A nanobody against a TonB-like protein from Gallaecimonas pentaromativorans

The surface that this nanobody covers on the TonB-like protein of Gallaecimonas pentaromativorans includes neighbouring strands and loops near the target's C-terminal end. Every statement about binding comes from a predicted interface, so structures and outcomes alike are computed rather than measured.

Target sequence: MKRILLPALLALAGCSEQPEPQACQGLAACAAQMQQRVVSHADWVCHPELAQYLVVVTVRLDRQGQALGLGVSHSSGNSMVDNQSLEAVQQSLPLYEVSSLSDADFAEASEINFTFAGLDR

Starting nanobody sequence: QVQLQESGGGLVQPGGSLRLSCSASGSSLDNYFLGWYRQALGKQRELVANISPGGATNYIDSVKGRFTISRDNAKNMVYLQMNSLKPEDTAVYFCNAIDIRGLLNLNPKIYWGQGTQVTVSS

Predicted structure:
């Protein structure tokens, strides 16, 4: 099995290497994978001068992981930070991980609150 | 599981000062974003200021230079020093805590206090 072994020291996008898409099993693993993918699209979280900001983006999903509704539910007070966080969720669609969940787990994951917080210095 | 309680509100003249306090019980605040929000009559609740776990502060433009947020983790407290108060600062002020330790919060643990009234009028 050959993995992409490039270290996260490359400062290209986000704070870490983007994960490869993988099948996930169960709500916790799929939630962690979605969070990692979404946050990897949010460049602002890697800038120490933006560590004061917090954004919550809420998305409602169908069974295929397409957005039925999307919006900033908790604004940072900075429109650029809010918009970049919203765009990070948009760039991650479809959130295909939810299609592997049981009906009960999907009901819990059909509305997801993605939290974006800047790195502490 | 976290309970937040605000204090320090009241009636003050324009140009005056108040210090709001928020005490937390039930958990340490060390890993929380802490904040103050306000809601004026007939308006939506808006952010006033927040402070990150590492102490980074954020203020809306209308309060920059007049308000100061701070935290005392040893006492499980967050504060809002409000100087040069104006009538438009009149609102119910709410303390807020958001737990950022989880990888994904399908329903993030967001805690609110009950609110304290601040009234700025002559």
């Amino acid at each position: 099995m050959k993995r992409i072994l490039l270290p996260a020291l490359l400062a290209l996008a986000g704070c870490s290497e983007q994960p490869e898409p993988q099948a996930c099993q169960g709500l916790a693993a799929c939630a962690a994978q979605m969070q990692q993918r979404v946050v990897s699209h949010a460049d602002w979280v890697c800038h120490p001068e933006l560590a004061q900001y917090l954004v919550v983006v809420t998305v409602r999903l169908d069974r295929q992981g397409q957005a039925l509704g999307l919006g900033v539910s908790h604004s940072s007070g900075n429109s650029m930070v809010d918009n970049q966080s919203l765009e990070a969720v948009q760039q991650s669609l479809p959130l295909y991980e939810v299609s592997s969940l049981s009906d009960a787990d999907f009901a819990e994951a059909s509305e997801i609150n993605f939290t974006f917080a800047g790195l502490d210095r | 599981q976290v309970q937040l309680q605000e204090s320090g509100g009241g009636l003050v003249q324009p140009g005056g000062s108040l210090r709001l306090s928020c005490s937390a019980s039930g958990s340490s605040l060390d890993n929380y974003f802490l904040g103050w929000y306000r809601q004026a009559l007939g308006k939506q609740r808006e952010l006033v200021a927040n402070i990150s776990p590492g102490g980074a502060t954020n203020y809306i433009d209308s309060v920059k230079g007049r308000f100061t947020i701070s935290r005392d983790n040893a006492k499980n407290m967050v504060y809002l020093q409000m100087n040069s108060l104006k009538p438009e600062d009149t609102a119910v002020y709410f303390c807020n805590a958001i737990d950022i330790r989880g990888l994904l919060n399908l329903n993030p643990k967001i805690y609110w206090g009950q609110g304290t009234q601040v009234t700025v009028s002559s």

Numbering is sequential along each chain and follows no antibody scheme. Mutations are always in the binder, and each variant is made from and compared with the template, the best design so far.

With S52I and L104I installed, the binder is predicted to be inferior. In CDR2, Ile52 packs against target Gln52 and Asp120, where serine made little contact. In CDR3, Ile104 gains packing and a backbone hydrogen bond with target Gln35. Binder Ala56 loses target Ala51, but the contacts mostly increase and do not explain the decline. Neither mutation is kept.

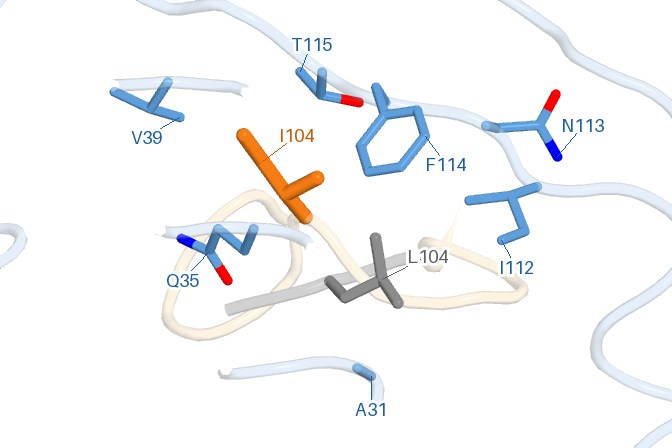
L104I near target Ala31, Gln35 and Phe114, with the old side chain gray, the new one orange and target residues blue. Each close-up shows one of several predicted models, with close polar atoms joined by dashes; the text counts only contacts that most of the models share.

N58Y and P108R together are expected to lower affinity. Tyr58 still packs on target Gln52 and Tyr53 but lacks the asparagine's hydrogen bond to the target Ser76 backbone, and binder Asn50 loses its bond to the target Gln52 backbone. Arg108 only grazes target Asn113, against which proline rested. The lost bonds are a plausible cause, and the template stands.

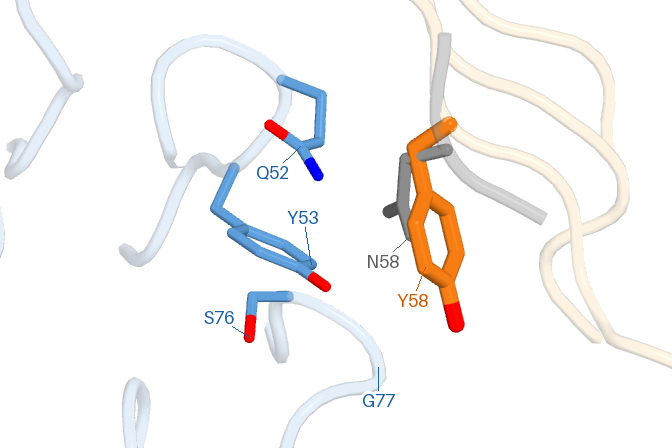
N58Y with target Gln52, Tyr53, Ser76 and Gly77.

Modelling suggests that, with G54R and P108N, the binder gains affinity. Arg54 in CDR2 keeps glycine's backbone hydrogen bond to target Asp120, and adds packing and backbone-directed bonds with both Asp120 and Arg121. Asn108 makes no steady contact, and binder Leu106 leaves target Ile112. Arginine's reach and hydrogen-bond donors probably supply the gain, although the mutations are not separated. This variant becomes the template.

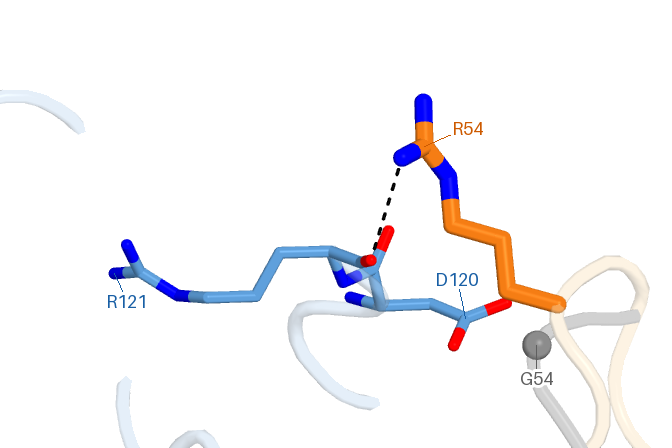
G54R with target Asp120 and Arg121.

Carrying F33L and L106E, the binder is predicted to bind far worse. In the template, CDR1 Phe33 lies against target Gln52, Tyr53 and Leu54, and CDR3 Leu106 against target Leu27. The variant cannot be placed reliably, so its contacts are unknown. Losing an aromatic ring or charging a nonpolar contact could each be responsible, and both mutations are dropped.

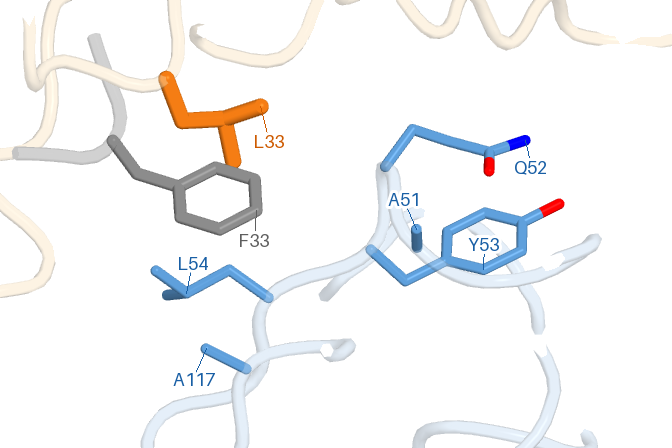
F33L with target Gln52, Tyr53, Leu54 and Ala117.

When I98L and I110T are introduced into CDR3, predicted affinity falls. Both isoleucines pack on target His74. Leu98 retains only the contact with target Leu54, and the smaller, more polar Thr110 scarcely reaches the histidine. Poorer coverage of His74 may account for the loss, and the template is unchanged.

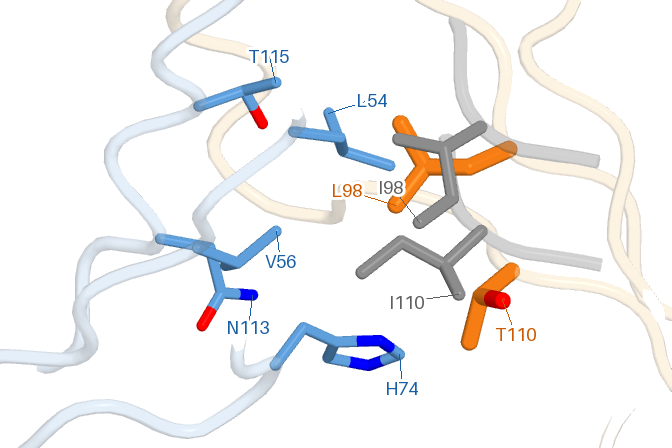
I98L and I110T with target Leu54 and His74.

For P53H with I110T, the prediction is reduced binding. Thr110 again falls short of target His74, while His53, like proline, only brushes target Asp120. Binder Leu106 regains target Ile112, but Arg54 loses two hydrogen bonds to the target's last two residues, perhaps because proline helps to shape CDR2. The variant is set aside.

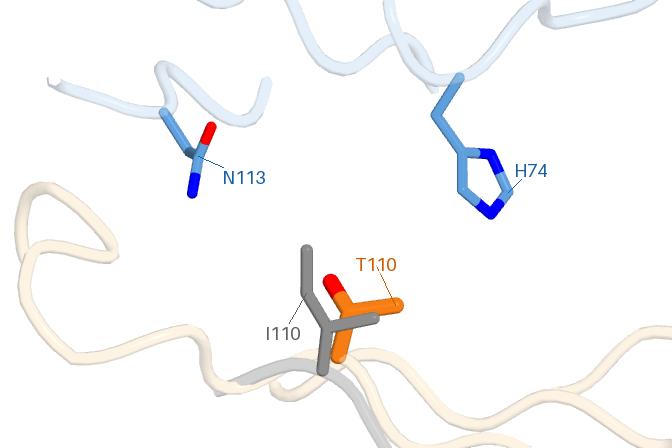
I110T with target His74 and Asn113.

With D30S and L103A, the binder is predicted to be equivalent to the template. Position 30 in CDR1 has no steady contact either way, and Ala103 in CDR3 packs on target Gln35 as leucine does. Binder Arg54 loses its bond to the target Arg121 backbone without evident cost. The leucine's bulk appears dispensable here, but neither mutation is adopted.

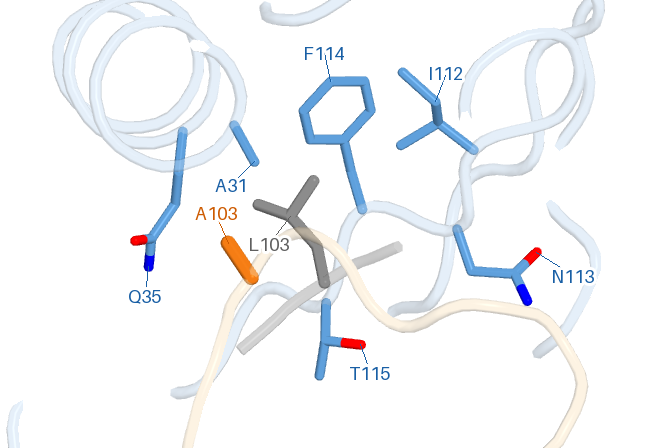
L103A with target Ala31, Gln35 and Phe114.

F33Q and L103T are expected to lower affinity sharply. Gln33 keeps target Leu54 but loses Gln52 and Tyr53, and Thr103 leaves target Gln35. Binder Ile98 also parts from target Leu54, and Arg54 loses its bond to target Arg121. Since position 103 tolerates alanine, the missing ring is the likelier cause, a flexible amide being a poor substitute for its broad face. The template stays.

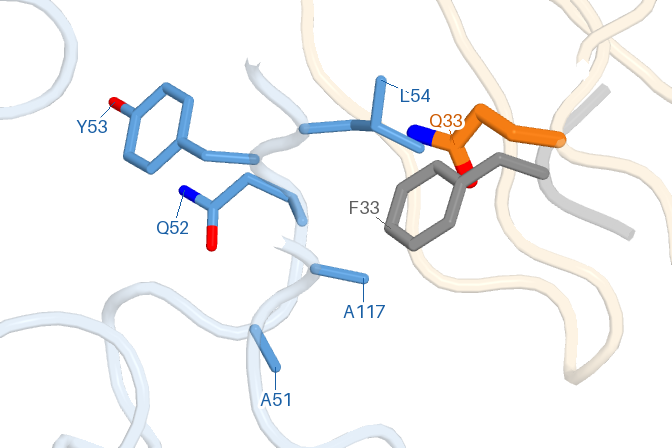
F33Q with target Gln52, Tyr53 and Leu54.

Modelling suggests that, with N58Y and I98H, the binder loses much of its affinity. Tyr58 trades the bond to the target Ser76 backbone for one to Gly77, and binder Asn50 again loses its bond to target Gln52. His98 keeps its packing on target Leu54 and His74 and adds a hydrogen bond to the latter. The new bonds may fail to offset the disturbed asparagine contacts and a polar ring beside Leu54. The variant is discarded.

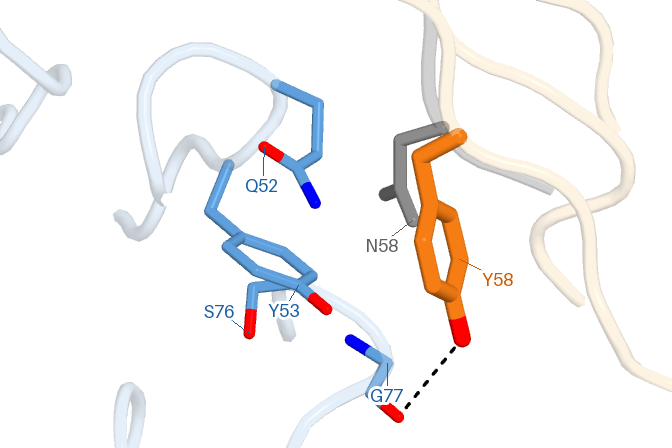
N58Y with target Gln52, Tyr53, Ser76 and Gly77.

Carrying I100V and L103A, the binder is predicted to bind much like the template. Val100 in CDR3 preserves the packing on target Ala117, while Ala103 makes only marginal contact with target Gln35. Binder Leu106 picks up target Ala31 and Ile112, which may compensate. Neither mutation is carried forward.

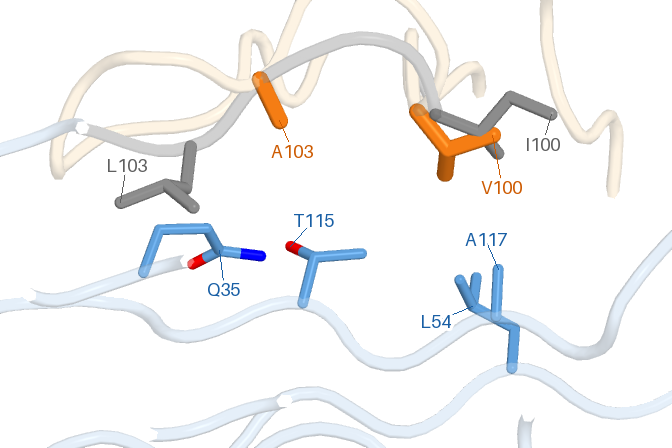
L103A and I100V with target Gln35 and Ala117, the old binder laid onto the new pose.

When L104V and N108A are introduced, predicted affinity rises. The pose shifts: whereas Leu104 lay on target Ala31 and Ile112, Val104 sits among target Val38, Val39, Phe114 and Phe116, also packing on Gln35 and bonding to it through its own backbone. Ala108 only skims target Thr115, where asparagine had no steady contact. Binder Leu103 gains target Val45 and a backbone-to-backbone bond with Ala117, and Ile100 gains target Leu54, while Phe33 loses target Tyr53 and Ile98 loses His74. Seating a compact nonpolar side chain between helix and strand probably drives the improvement, though Ala108 may contribute. This variant becomes the template.

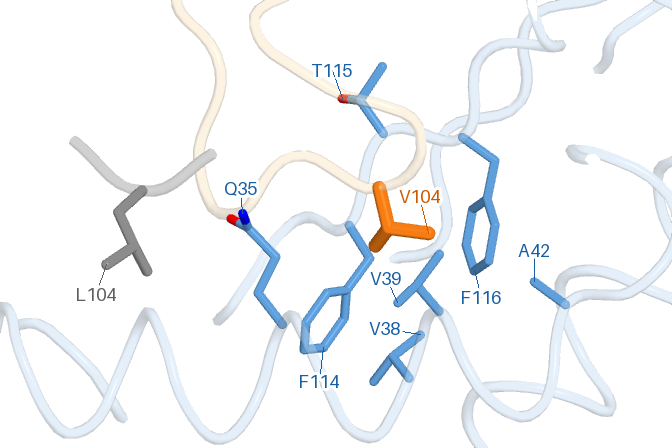
L104V with target Val38, Val39, Phe114 and Phe116, the old binder laid onto the new pose.

For P53N with T57S, the prediction is weaker binding. These CDR2 positions lie at the margins of target Asp120 and Gln52, respectively, both before and after mutation, and binder Phe33 regains target Tyr53. The contacts offer no explanation, although replacing proline could loosen the loop. The template is retained.

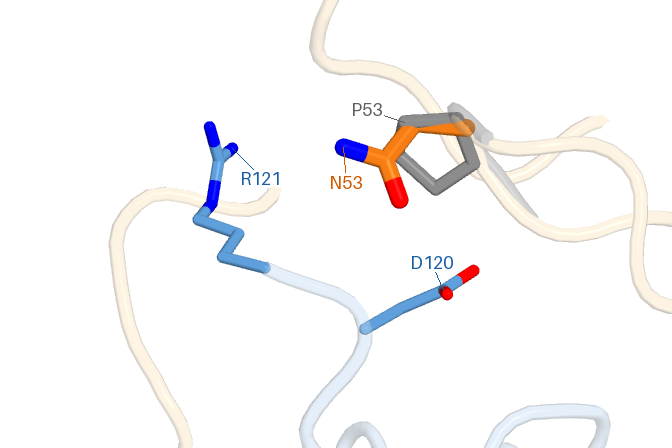
P53N with target Asp120 and Arg121.

With N50I and N58K installed, the binder is predicted to be far inferior. Ile50 has no side-chain donor for the target Gln52 backbone, and Lys58 still packs on Gln52 but loses target Tyr53 and the Ser76 bond. Binder Phe33, Arg54 and Ile100 also lose packing on target Gln52, Arg121 and Leu54, respectively. This spread suggests that the two short amides help to position their surroundings, and both remain in the template.

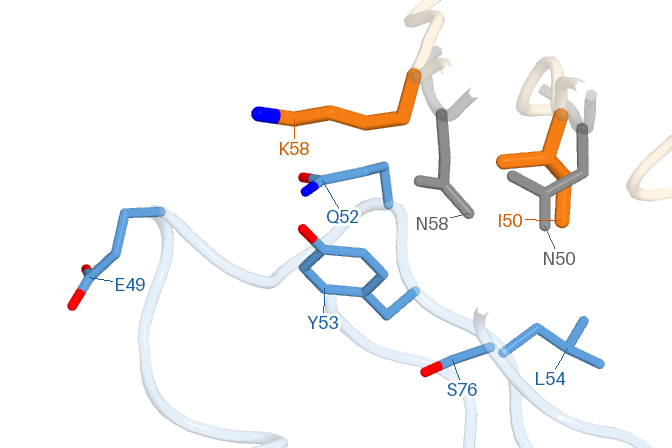
N58K and N50I with target Gln52, Tyr53 and Ser76.

D99L and L106I in CDR3 are expected to raise affinity. Ile106 keeps leucine's contacts with target Ala31, Ile112 and Phe114, and packs on Gln35 in place of a backbone hydrogen bond to it. Binder Phe33 recovers target Tyr53. Position 99 has no steady contact as either residue, so any effect of removing its charge is presumably indirect. Isoleucine's branching may fit this largely nonpolar patch better, but neither mutation is isolated. Both enter the template.

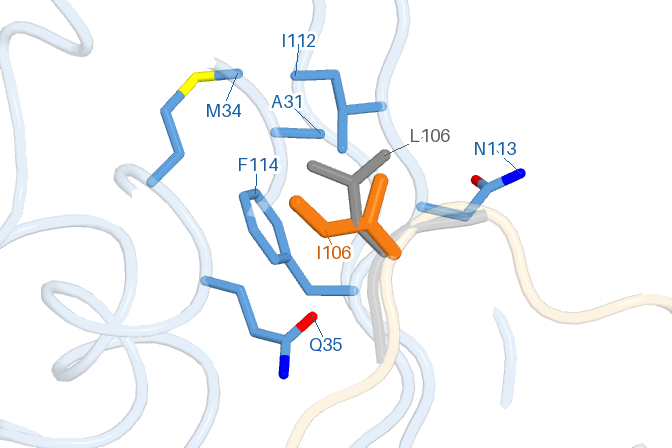
L106I with target Ala31, Gln35, Ile112 and Phe114.

Modelling suggests that, with I100V and L103A on this template, the binder retains its affinity. Val100 keeps target Ala117 but loses Leu54. Ala103 gives up target Val39 and Leu119 while keeping Val45 and the backbone bond with Ala117. The lost packing seems to matter little, and the template is unchanged.

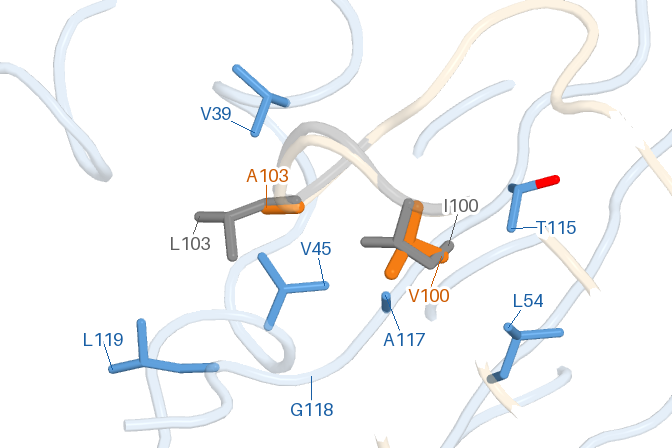
L103A and I100V with target Val39, Val45, Leu54, Ala117 and Leu119.

Carrying L29I and L103A, the binder is predicted to bind about as well as the template. Neither leucine nor isoleucine at position 29 in CDR1 makes steady contact with the target. Ala103 again holds only target Val45 and the Ala117 bond, suggesting that this position works largely through its backbone. Neither mutation is kept.

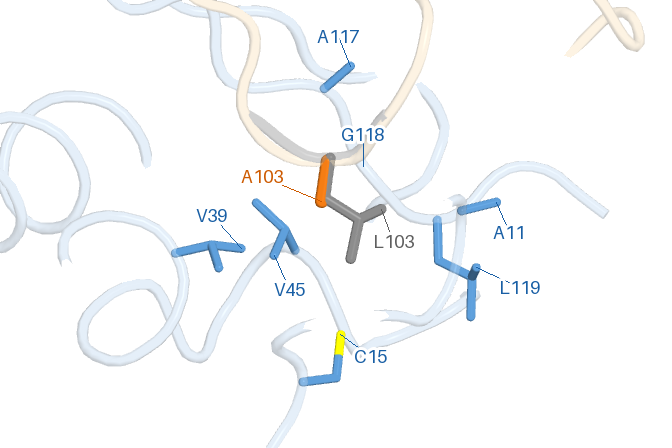
L103A with target Val39, Val45, Ala117 and Leu119.

When P53E and V104T are introduced, predicted affinity falls steeply. Glu53 places a negative charge close to target Asp120, which proline only brushed. Thr104 resembles valine in shape but brings a hydroxyl into a nonpolar site, and loses target Val38 and Phe114. Binder Asn105 also loses a bond to the target Thr115 backbone. Repulsion and poorer packing may both contribute, and the template stands.

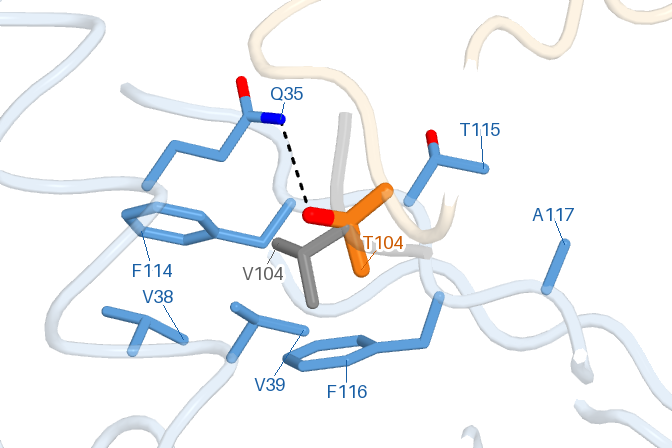
V104T with target Val38, Val39, Phe114 and Phe116.

The best design overall carries G54R, D99L, L104V, L106I and P108A, the last by way of asparagine. It is predicted to bind far better than the starting nanobody, with a confidently modelled interface.

Final nanobody sequence: QVQLQESGGGLVQPGGSLRLSCSASGSSLDNYFLGWYRQALGKQRELVANISPRGATNYIDSVKGRFTISRDNAKNMVYLQMNSLKPEDTAVYFCNAILIRGLVNINAKIYWGQGTQVTVSS

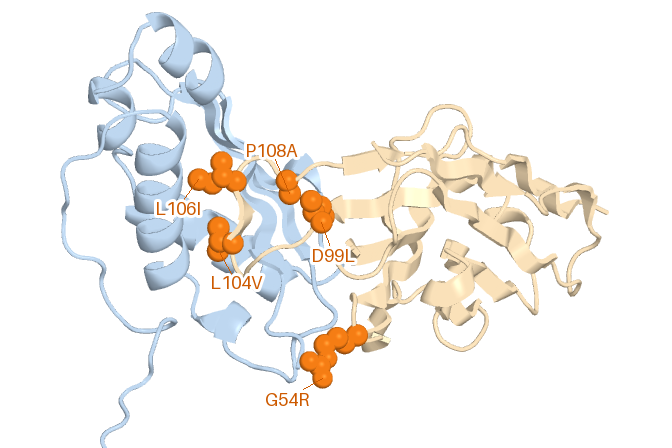
The final complex, with the target pale blue, the binder pale orange and side chains that differ from the start as orange spheres.

The predictions favor a binder whose CDR3 runs along the target strand, with Leu103, Asn105 and Asn107 pairing backbones with target Ala117, Thr115 and Asn113. Compact nonpolar side chains suit the adjoining surface: valine at 104 against target Val38, Val39, Phe114 and Phe116, and isoleucine at 106 against target Ala31, Ile112 and Phe114. Around target Gln52 to Leu54, they favor an aromatic ring at 33, isoleucine at 98, and asparagines at 50 and 58 to bond with the target Gln52 and Ser76 backbones. Arginine at 54, preceded by proline, suits the target's C-terminal end. Positions 100 and 103 tolerate smaller nonpolar residues.

Because mutations come in pairs, individual assignments remain inferences. With that reservation, the predictions argue against losing the ring at 33 or the amides at 50 and 58, against polar or charged residues at 104 and 106, against threonine at 110, and against a negative charge beside target Asp120.